# Minibinder variants against a Pseudoroseomonas YgjP-like metallopeptidase domain-containing protein

Target sequence, possibly a single domain of the protein: MRQGAILVGGAAETLSAQVLDLLRDEASRRIRARVRRHAAQLGLAPRAVRLKDTRSRWGSCAPDGTLAFSWRLVMAPPWVLDHVVAHEVAHLRELNHSPRFWALLAGLNPHRASAQAWLRRHGPGLLRVG

Starting minibinder, 90 residues: MSSHGEPEFIVVYRRGGRIAVELLSFEDAEKKLREFGVEDPLKVLEAGILFKASVSPDRQLYVQRIPKSLNEEEAENLGELLADILFRRR

Here is the predicted structure of the unmutated complex.
Amino acid sequence: MRQGAILVGGAAETLSAQVLDLLRDEASRRIRARVRRHAAQLGLAPRAVRLKDTRSRWGSCAPDGTLAFSWRLVMAPPWVLDHVVAHEVAHLRELNHSPRFWALLAGLNPHRASAQAWLRRHGPGLLRVG
Amino acid sequence: MSSHGEPEFIVVYRRGGRIAVELLSFEDAEKKLREFGVEDPLKVLEAGILFKASVSPDRQLYVQRIPKSLNEEEAENLGELLADILFRRR
């Protein structure tokens, strides 16, 4: 007795629409969970959290407190994802990359140097997926 | 065309209660698909499409062509993520 499913279509060099949907959904779940954890530690809440299909940046924080993240961040190791999320959450309190900002970020995530190095090495490839 | 065993596919599978992620050449992916009872592995792999096969609860397989922008470490990370989404959870 056999079972099988074959999905036909999509470009050979890219991910299928079904896989992209799964990854976007998982990214939303993981990123929102990390935002909640870090924001709670600071006693803050973002105005909104959005997932974007950007290929140029991992995250941003608007002055109104809206956080945005590339769904492609889910393809990074969890500790790198945590760093990016912590970075944008820290901007809810400190908009500039001041000494206060870096001290705040260090309290949220201890992996800054390693995560930045990882993103420099691997980030460009991940941002081109899809 | 890959030669000398260069990885082209992320293959995620469940067998015997274990979940594995492998980066496989075209030839090794073909062998893996035949082991899982896929009737026409060459057609699936040459088309470069998403394929999922479920022979039994203990024998399930998913194959994905490695995106060209990813190196092997990045492809393995994607494979582990797919394993979590498709097989380890729920």

The site was a largely helical surface where target L15, V19, L22, L23, V74, M75, L126 and V129 offered hydrophobic contacts, alongside the polar E26, R29, R30, H122 and R128. The starting binder met it mainly with helix 3, the preceding loop and strand 4, while binder residues 49–52 lay along the target's N-terminal region.

All structures and changes in binding were computed, and none was checked by measurement. Each variant was compared with the incumbent, the best design up to that point. Residues belong to the binder unless marked as the target's.

## 1. L70→D and I85→F

With L70→D and I85→F applied, contact with the target was predicted to weaken sharply. L70 had rested against target L126 and V129, and I85, in helix 3, against target L22 and E26. The variant could not be placed reliably. A charge in a hydrophobic patch or an oversized ring could have been responsible.

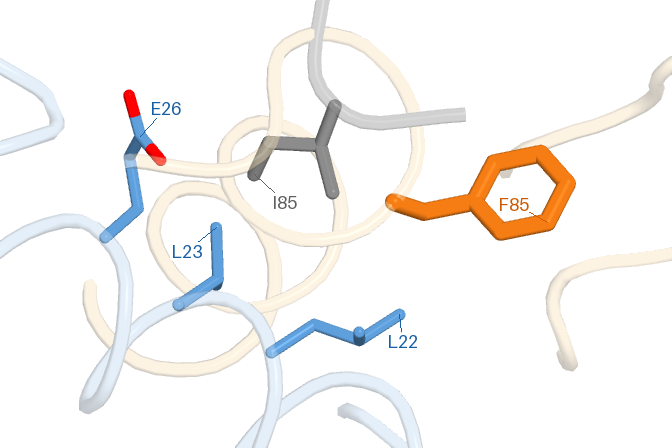
I85→F overlaid on the earlier pose, with the old side chain gray, the new one orange, and target L22, L23 and E26 blue. These views use one predicted model apiece and draw its polar contacts as dashes; the text goes by what most predictions agree on, which may be fewer bonds.

## 2. S69→D and E73→R

On this prediction, S69→D with E73→R made binding much weaker. Loop residue 69 gained a salt bridge to target R128 but lost its hydrogen bond to the backbone of target G125, plausibly because aspartate lacks serine's donor hydroxyl. E73 had only grazed target W118 and H122, and R73 found no lasting partner. F51, K68 and L70 also lost packing.

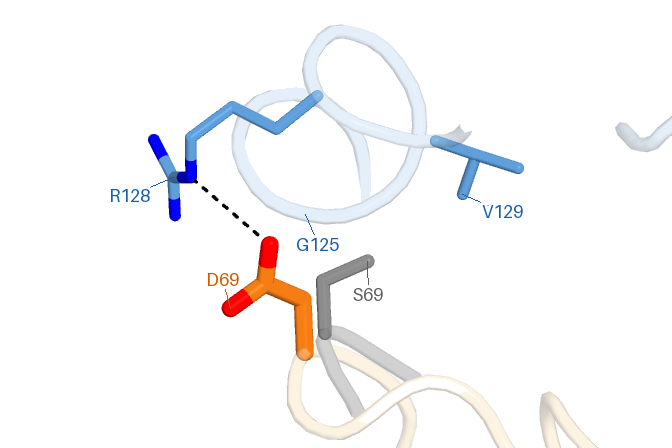
S69→D beside target G125, R128 and V129.

## 3. F51→H and L81→P

For F51→H with L81→P, predicted binding to the target was lower. L81 had nestled against target L23, V74 and M75, whereas P81 met target R57 in a different binding arrangement. In strand 3, packing between F51 and target A5 gave way to glancing contacts. Proline lacks the backbone NH used in helical hydrogen bonds, so it may have distorted helix 3.

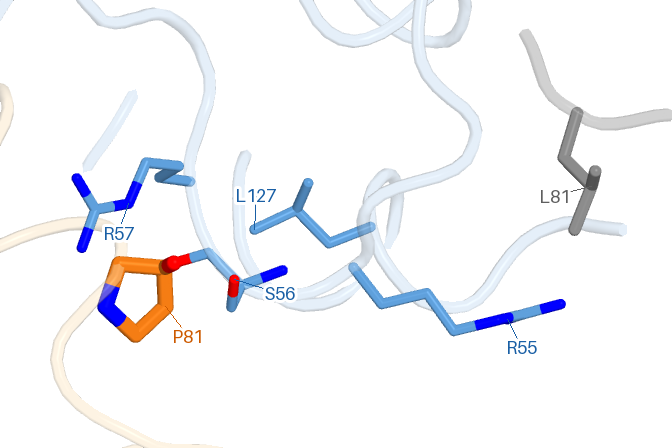
L81→P near target R55, S56, R57 and L127, with the old binder overlaid on the new pose.

## 4. F51→S and L78→S

For F51→S with L78→S, the model expected binding to fall steeply. F51 had touched target A5, and L78 had reached from helix 3 to target L23 and M75. No dependable complex emerged. Small, polar serines probably could not cover the surfaces that these hydrophobic side chains had buried.

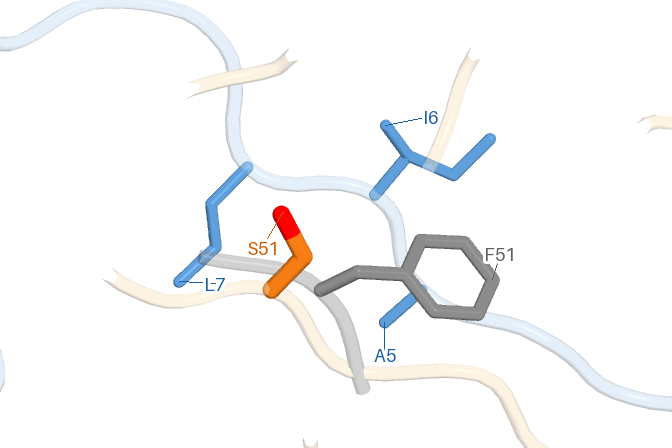
F51→S overlaid on the earlier pose, beside target A5, I6 and L7.

## 5. E6→K and E39→Y

With the loop replacements E6→K and E39→Y applied, contact with the target was expected to persist about unchanged. Position 6 had no stable partner in either form. Y39 gave up the salt bridge from E39 to target R2, and F51 stopped packing against target A5, suggesting that neither contact contributed much. The replacements were not kept.

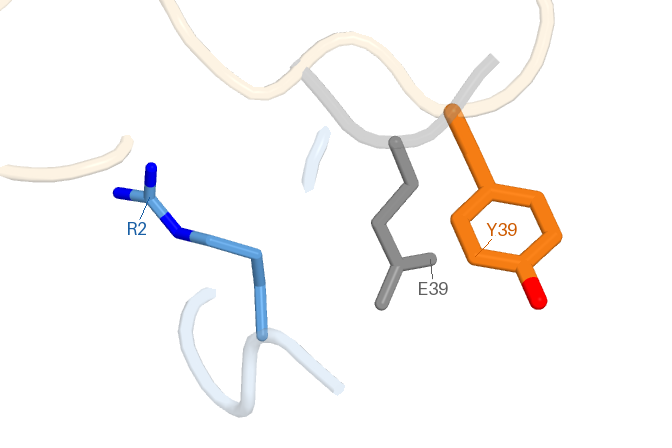
E39→Y with target R2.

## 6. S69→I and L81→W

On this prediction, S69→I with L81→W made binding far weaker. The variant's position on the target was uncertain. Isoleucine has no hydroxyl to reproduce the bond from S69 to target G125, and tryptophan may have been too bulky for the space L81 occupied among target L23, V74 and M75.

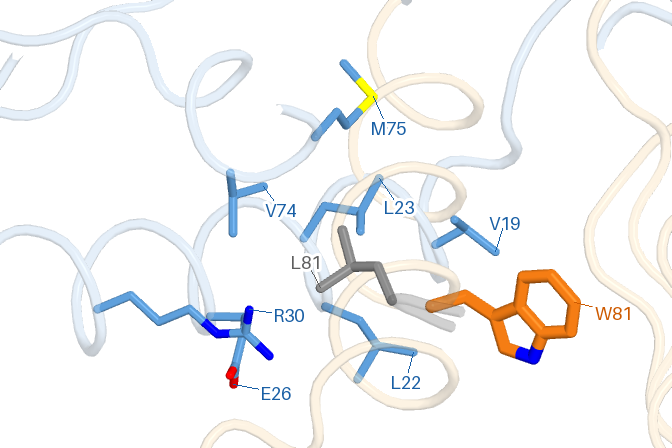
L81→W overlaid on the earlier pose, among target residues including L23, V74 and M75.

## 7. K68→I and E74→Y

For K68→I with E74→Y, computed binding was much lower. Loop residue K68 had lain against target E13, while E74, in helix 3, had hydrogen-bonded to target H122 and packed against both it and target L126. Losing these polar pairings may have mattered, but without a trustworthy pose the new contacts were unknown.

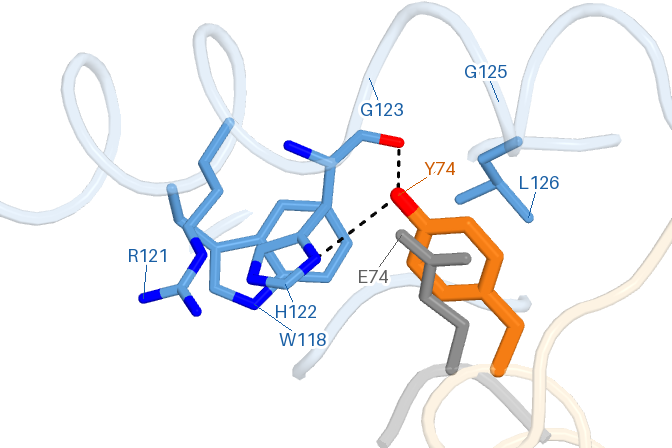
E74→Y among target residues including W118, H122 and L126.

## 8. S54→N and P67→N

For S54→N with P67→N, the model expected binding to hold roughly level. In strand 3, a faint contact with target Q3 became packing against target G4, and E73 gained a hydrogen bond to target W118. Meanwhile Q64 and loop residue 67 lost their packing against target L15, with N67 only brushing target V129. Gains and losses may have cancelled, and the starting design remained the incumbent.

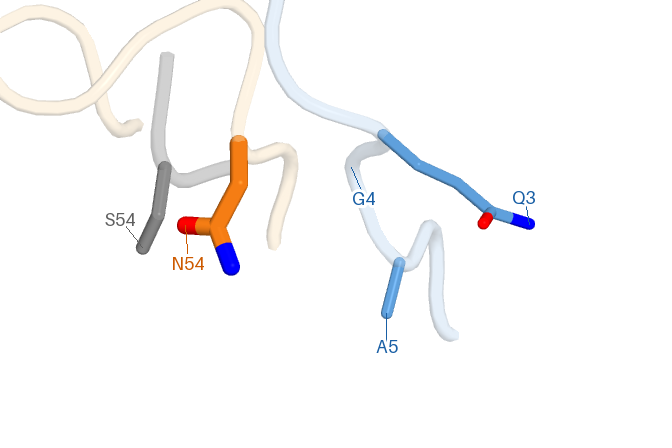
S54→N beside target Q3, G4 and A5.

## 9. S69→I and L81→S

With S69→I and L81→S applied, contact with the target was predicted to weaken greatly. No reliable placement was found. Serine probably left target L23, V74 and M75 poorly covered. However, this variant shared S69→I with variant 6, so the missing hydrogen bond to target G125 could also have explained both results.

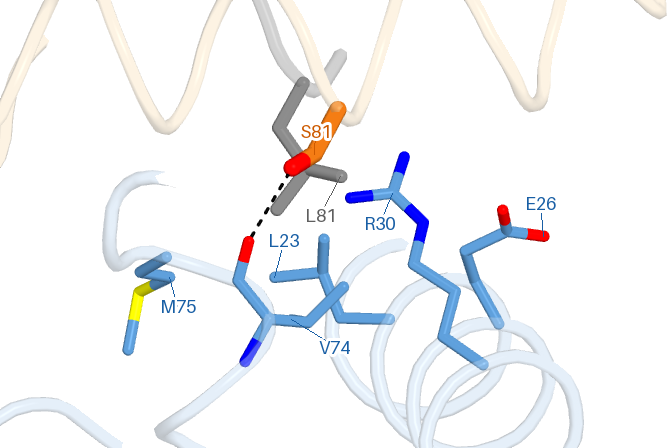
L81→S with target L23, E26, R30, V74 and M75.

## 10. L50→I and L78→P

On this prediction, L50→I with L78→P made binding much weaker. Loop residue L50 had contacted target S16 and V19, and L78 had covered target L23 and M75. The variant had no well-defined pose. A proline within helix 3 seemed a likelier cause than the exchange of leucine for its isomer, though neither was tested alone.

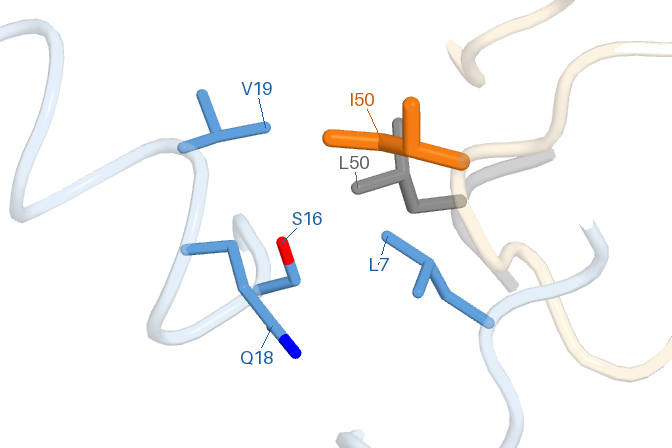
L50→I overlaid on the earlier pose, near target L7, S16, Q18 and V19.

## 11. L82→M and D84→I

For L82→M with D84→I, both in helix 3, modelled binding was far lower. L82 had only skimmed target V19 and L23, whereas D84 had formed a salt bridge with target R30. Isoleucine cannot supply that charge, which may help explain why the variant yielded no convincing complex.

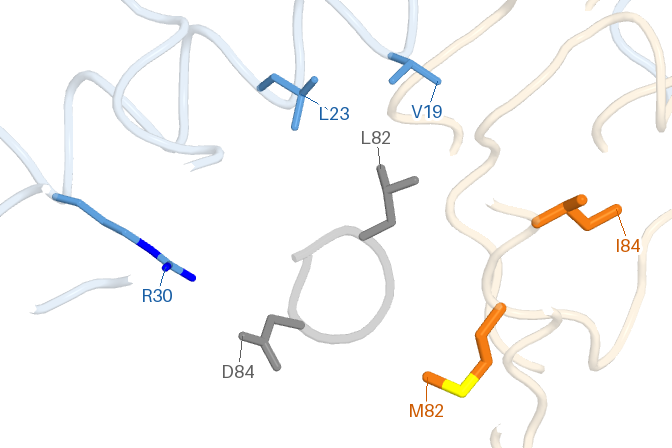
L82→M and D84→I overlaid on the earlier pose, with target V19, L23 and R30.

## 12. L50→T and K52→Y

For L50→T with K52→Y, the model expected binding to stay about the same. Position 50 traded target S16 and V19 for target L7, against which I49 no longer packed. In strand 3, the backbone hydrogen bond from K52 to target A5 disappeared, leaving Y52 in light contact with target A5 and I6. This part of the interface appeared tolerant, but the variant was not carried forward.

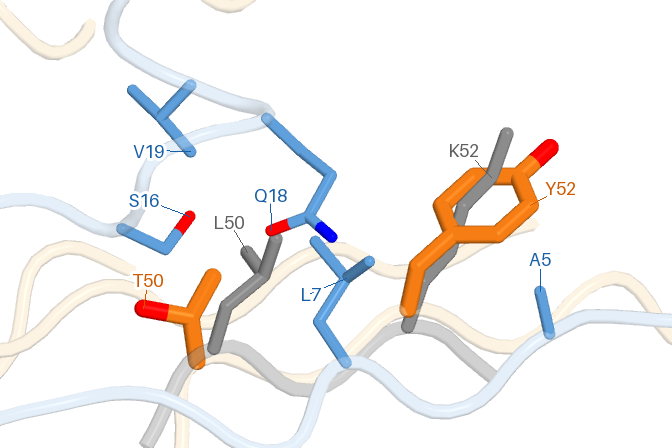
L50→T and K52→Y with target A5, L7, S16, Q18 and V19.

## 13. N77→E and L78→I

With N77→E and L78→I applied, contact with the target was expected to weaken severely. N77 had made marginal contact with target M75, P77 and W118, next to where L78 met target L23 and M75. The variant could not be positioned with confidence. Isoleucine's β-branched shape may have fitted helix 3 poorly, or the new charge may have been unfavorable beside nonpolar target residues.

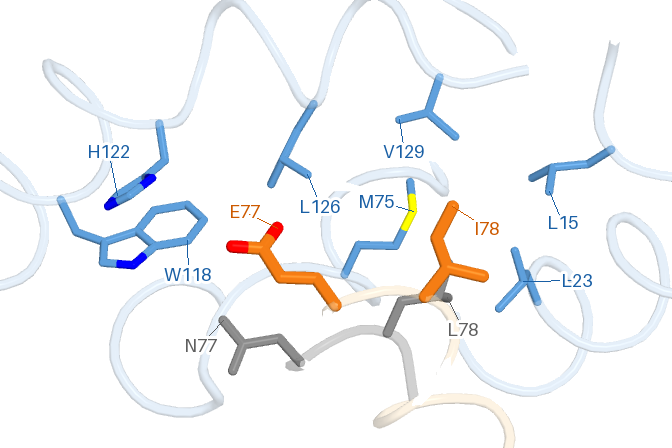
L78→I and N77→E among target residues including L23, M75 and W118.

## 14. L42→S and I49→K

On this prediction, L42→S with I49→K made binding stronger. Position 42, in helix 2, had no persistent target contact before or after. Loop residue I49 had packed against target L7 and V8, whereas K49 merely grazed target S16, and F51 lost its packing against target A5. These contacts did not explain the gain, although polar side chains may have suited these positions better. The variant became the incumbent, carrying both replacements forward.

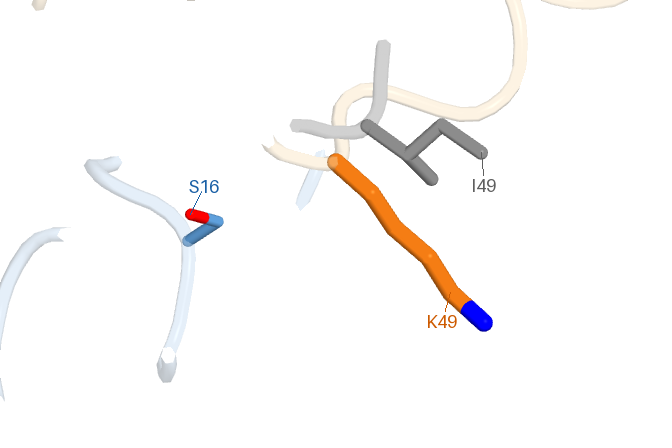
I49→K near target S16, with the old binder overlaid on the new pose.

## 15. S42→D and L50→K

For S42→D with L50→K, predicted binding was lower than the new incumbent's. Position 42 still had no regular partner. L50 had been packing against target Q18 and V19, but K50 scarcely reached target V8 and Q18. The binder shifted, and Y62, S69 and L70 picked up packing. Lysine may have suited the surface around target V19 poorly, though variant 12 had tolerated uncharged threonine here.

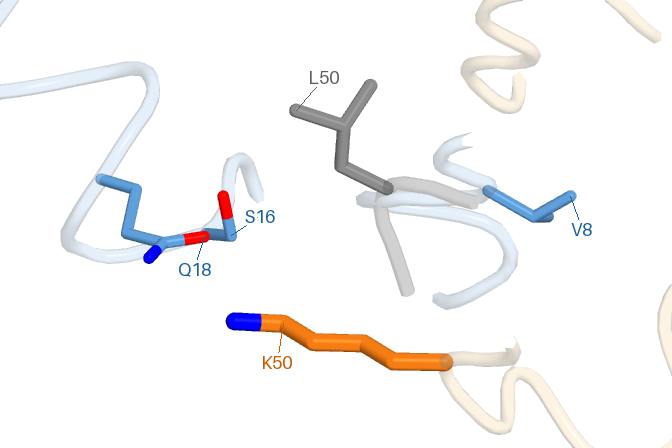
L50→K near target V8, S16 and Q18, with the old binder overlaid on the new pose.

## 16. Q64→F and L70→F

For Q64→F with L70→F, the model expected binding to fall a long way. In the incumbent's strand 4, Q64 packed against target L15 and V19 and hydrogen-bonded to target S16. F64 retained only target V19. F70 still met target L126 and V129, but E74 lost its packing against target L126. The missing glutamine contacts, crowding by the ring at 70, or both could have been the cause.

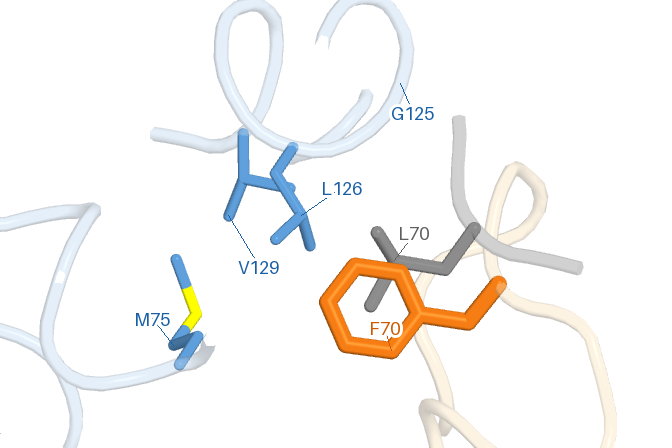
L70→F with target M75, G125, L126 and V129.

## 17. F36→W and A53→K

With F36→W and A53→K applied, binding to the target was predicted to strengthen. Neither position 36 in helix 1 nor position 53 in strand 3 consistently touched the target, before or after, so the contacts offered no explanation. An indirect effect on the binder's fold was possible. Both replacements were kept, and this variant became the incumbent.

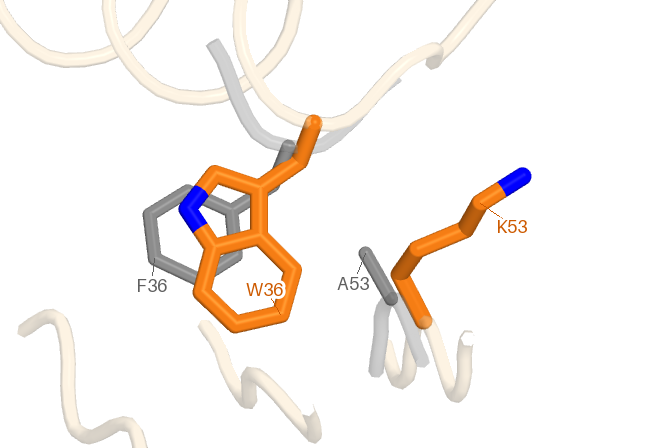
A53→K and F36→W, with no target residue near enough to be drawn.

## 18. Q64→S and I85→H

On this prediction, Q64→S with I85→H made binding weaker. The shorter S64 lost the hydrogen bond to target S16 and hardly reached target L15 and V19. H85 stayed against target L22 and exchanged packing on target E26 for hydrogen bonds to target E26 and R29. L50 gained contact with target Q18, as did L82 and L86 with target L22. These additions apparently did not compensate for losing glutamine's reach or isoleucine's nonpolar surface.

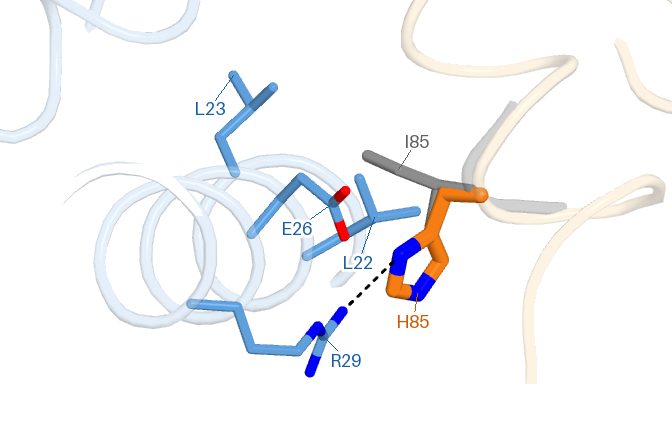
I85→H with target L22, L23, E26 and R29.

## Final design

The best design was variant 17, which carried F36→W, L42→S, I49→K and A53→K. Its predicted binding was far better than the starting design's, and its interface was modelled with confidence.

Final sequence: MSSHGEPEFIVVYRRGGRIAVELLSFEDAEKKLREWGVEDPSKVLEAGKLFKKSVSPDRQLYVQRIPKSLNEEEAENLGELLADILFRRR

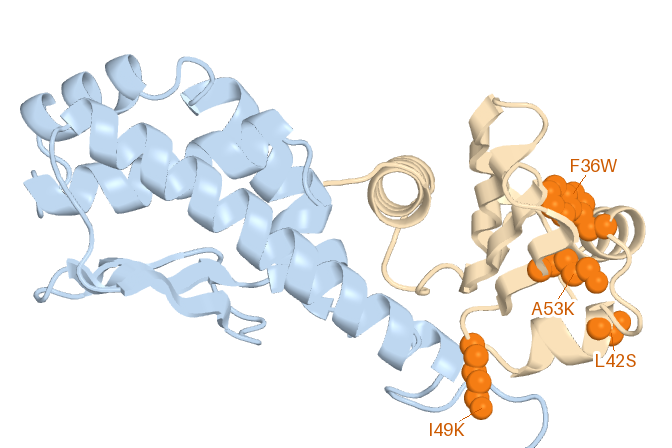
The whole final complex, with the target pale blue, the binder pale orange, and side chains that differ from the start as orange spheres.

## What the target wanted from a binder

The predictions favored aliphatic side chains at the center of the interface: L78 and L81 against target L23 and M75, L70 against target L126 and V129, and I85 against target L22. L50 and P67 extended this coverage to target V19 and L15, respectively, although each was replaced once with little predicted effect.

Around that center they favored polar groups matched to specific partners: Q64 with target S16, the S69 hydroxyl with the backbone of target G125, E74 with target H122, and acidic D84 with target R30. The final model also included a backbone hydrogen bond from K68 to target A12 and a salt bridge from R90 to target E26, though R90 lay near the like charges of target R29 and R30.

Contacts with target residues 2–8 appeared dispensable, and the predicted gains came from replacements that ended up with little or no target contact. Because replacements came in pairs, individual effects remained inferences. Overall, the predictions favored preserving the central contacts and avoiding proline in helix 3, serine or a charge in place of the central leucines, aromatic rings at the aliphatic contacts, and loss of the polar pairings at 64, 69, 74 and 84.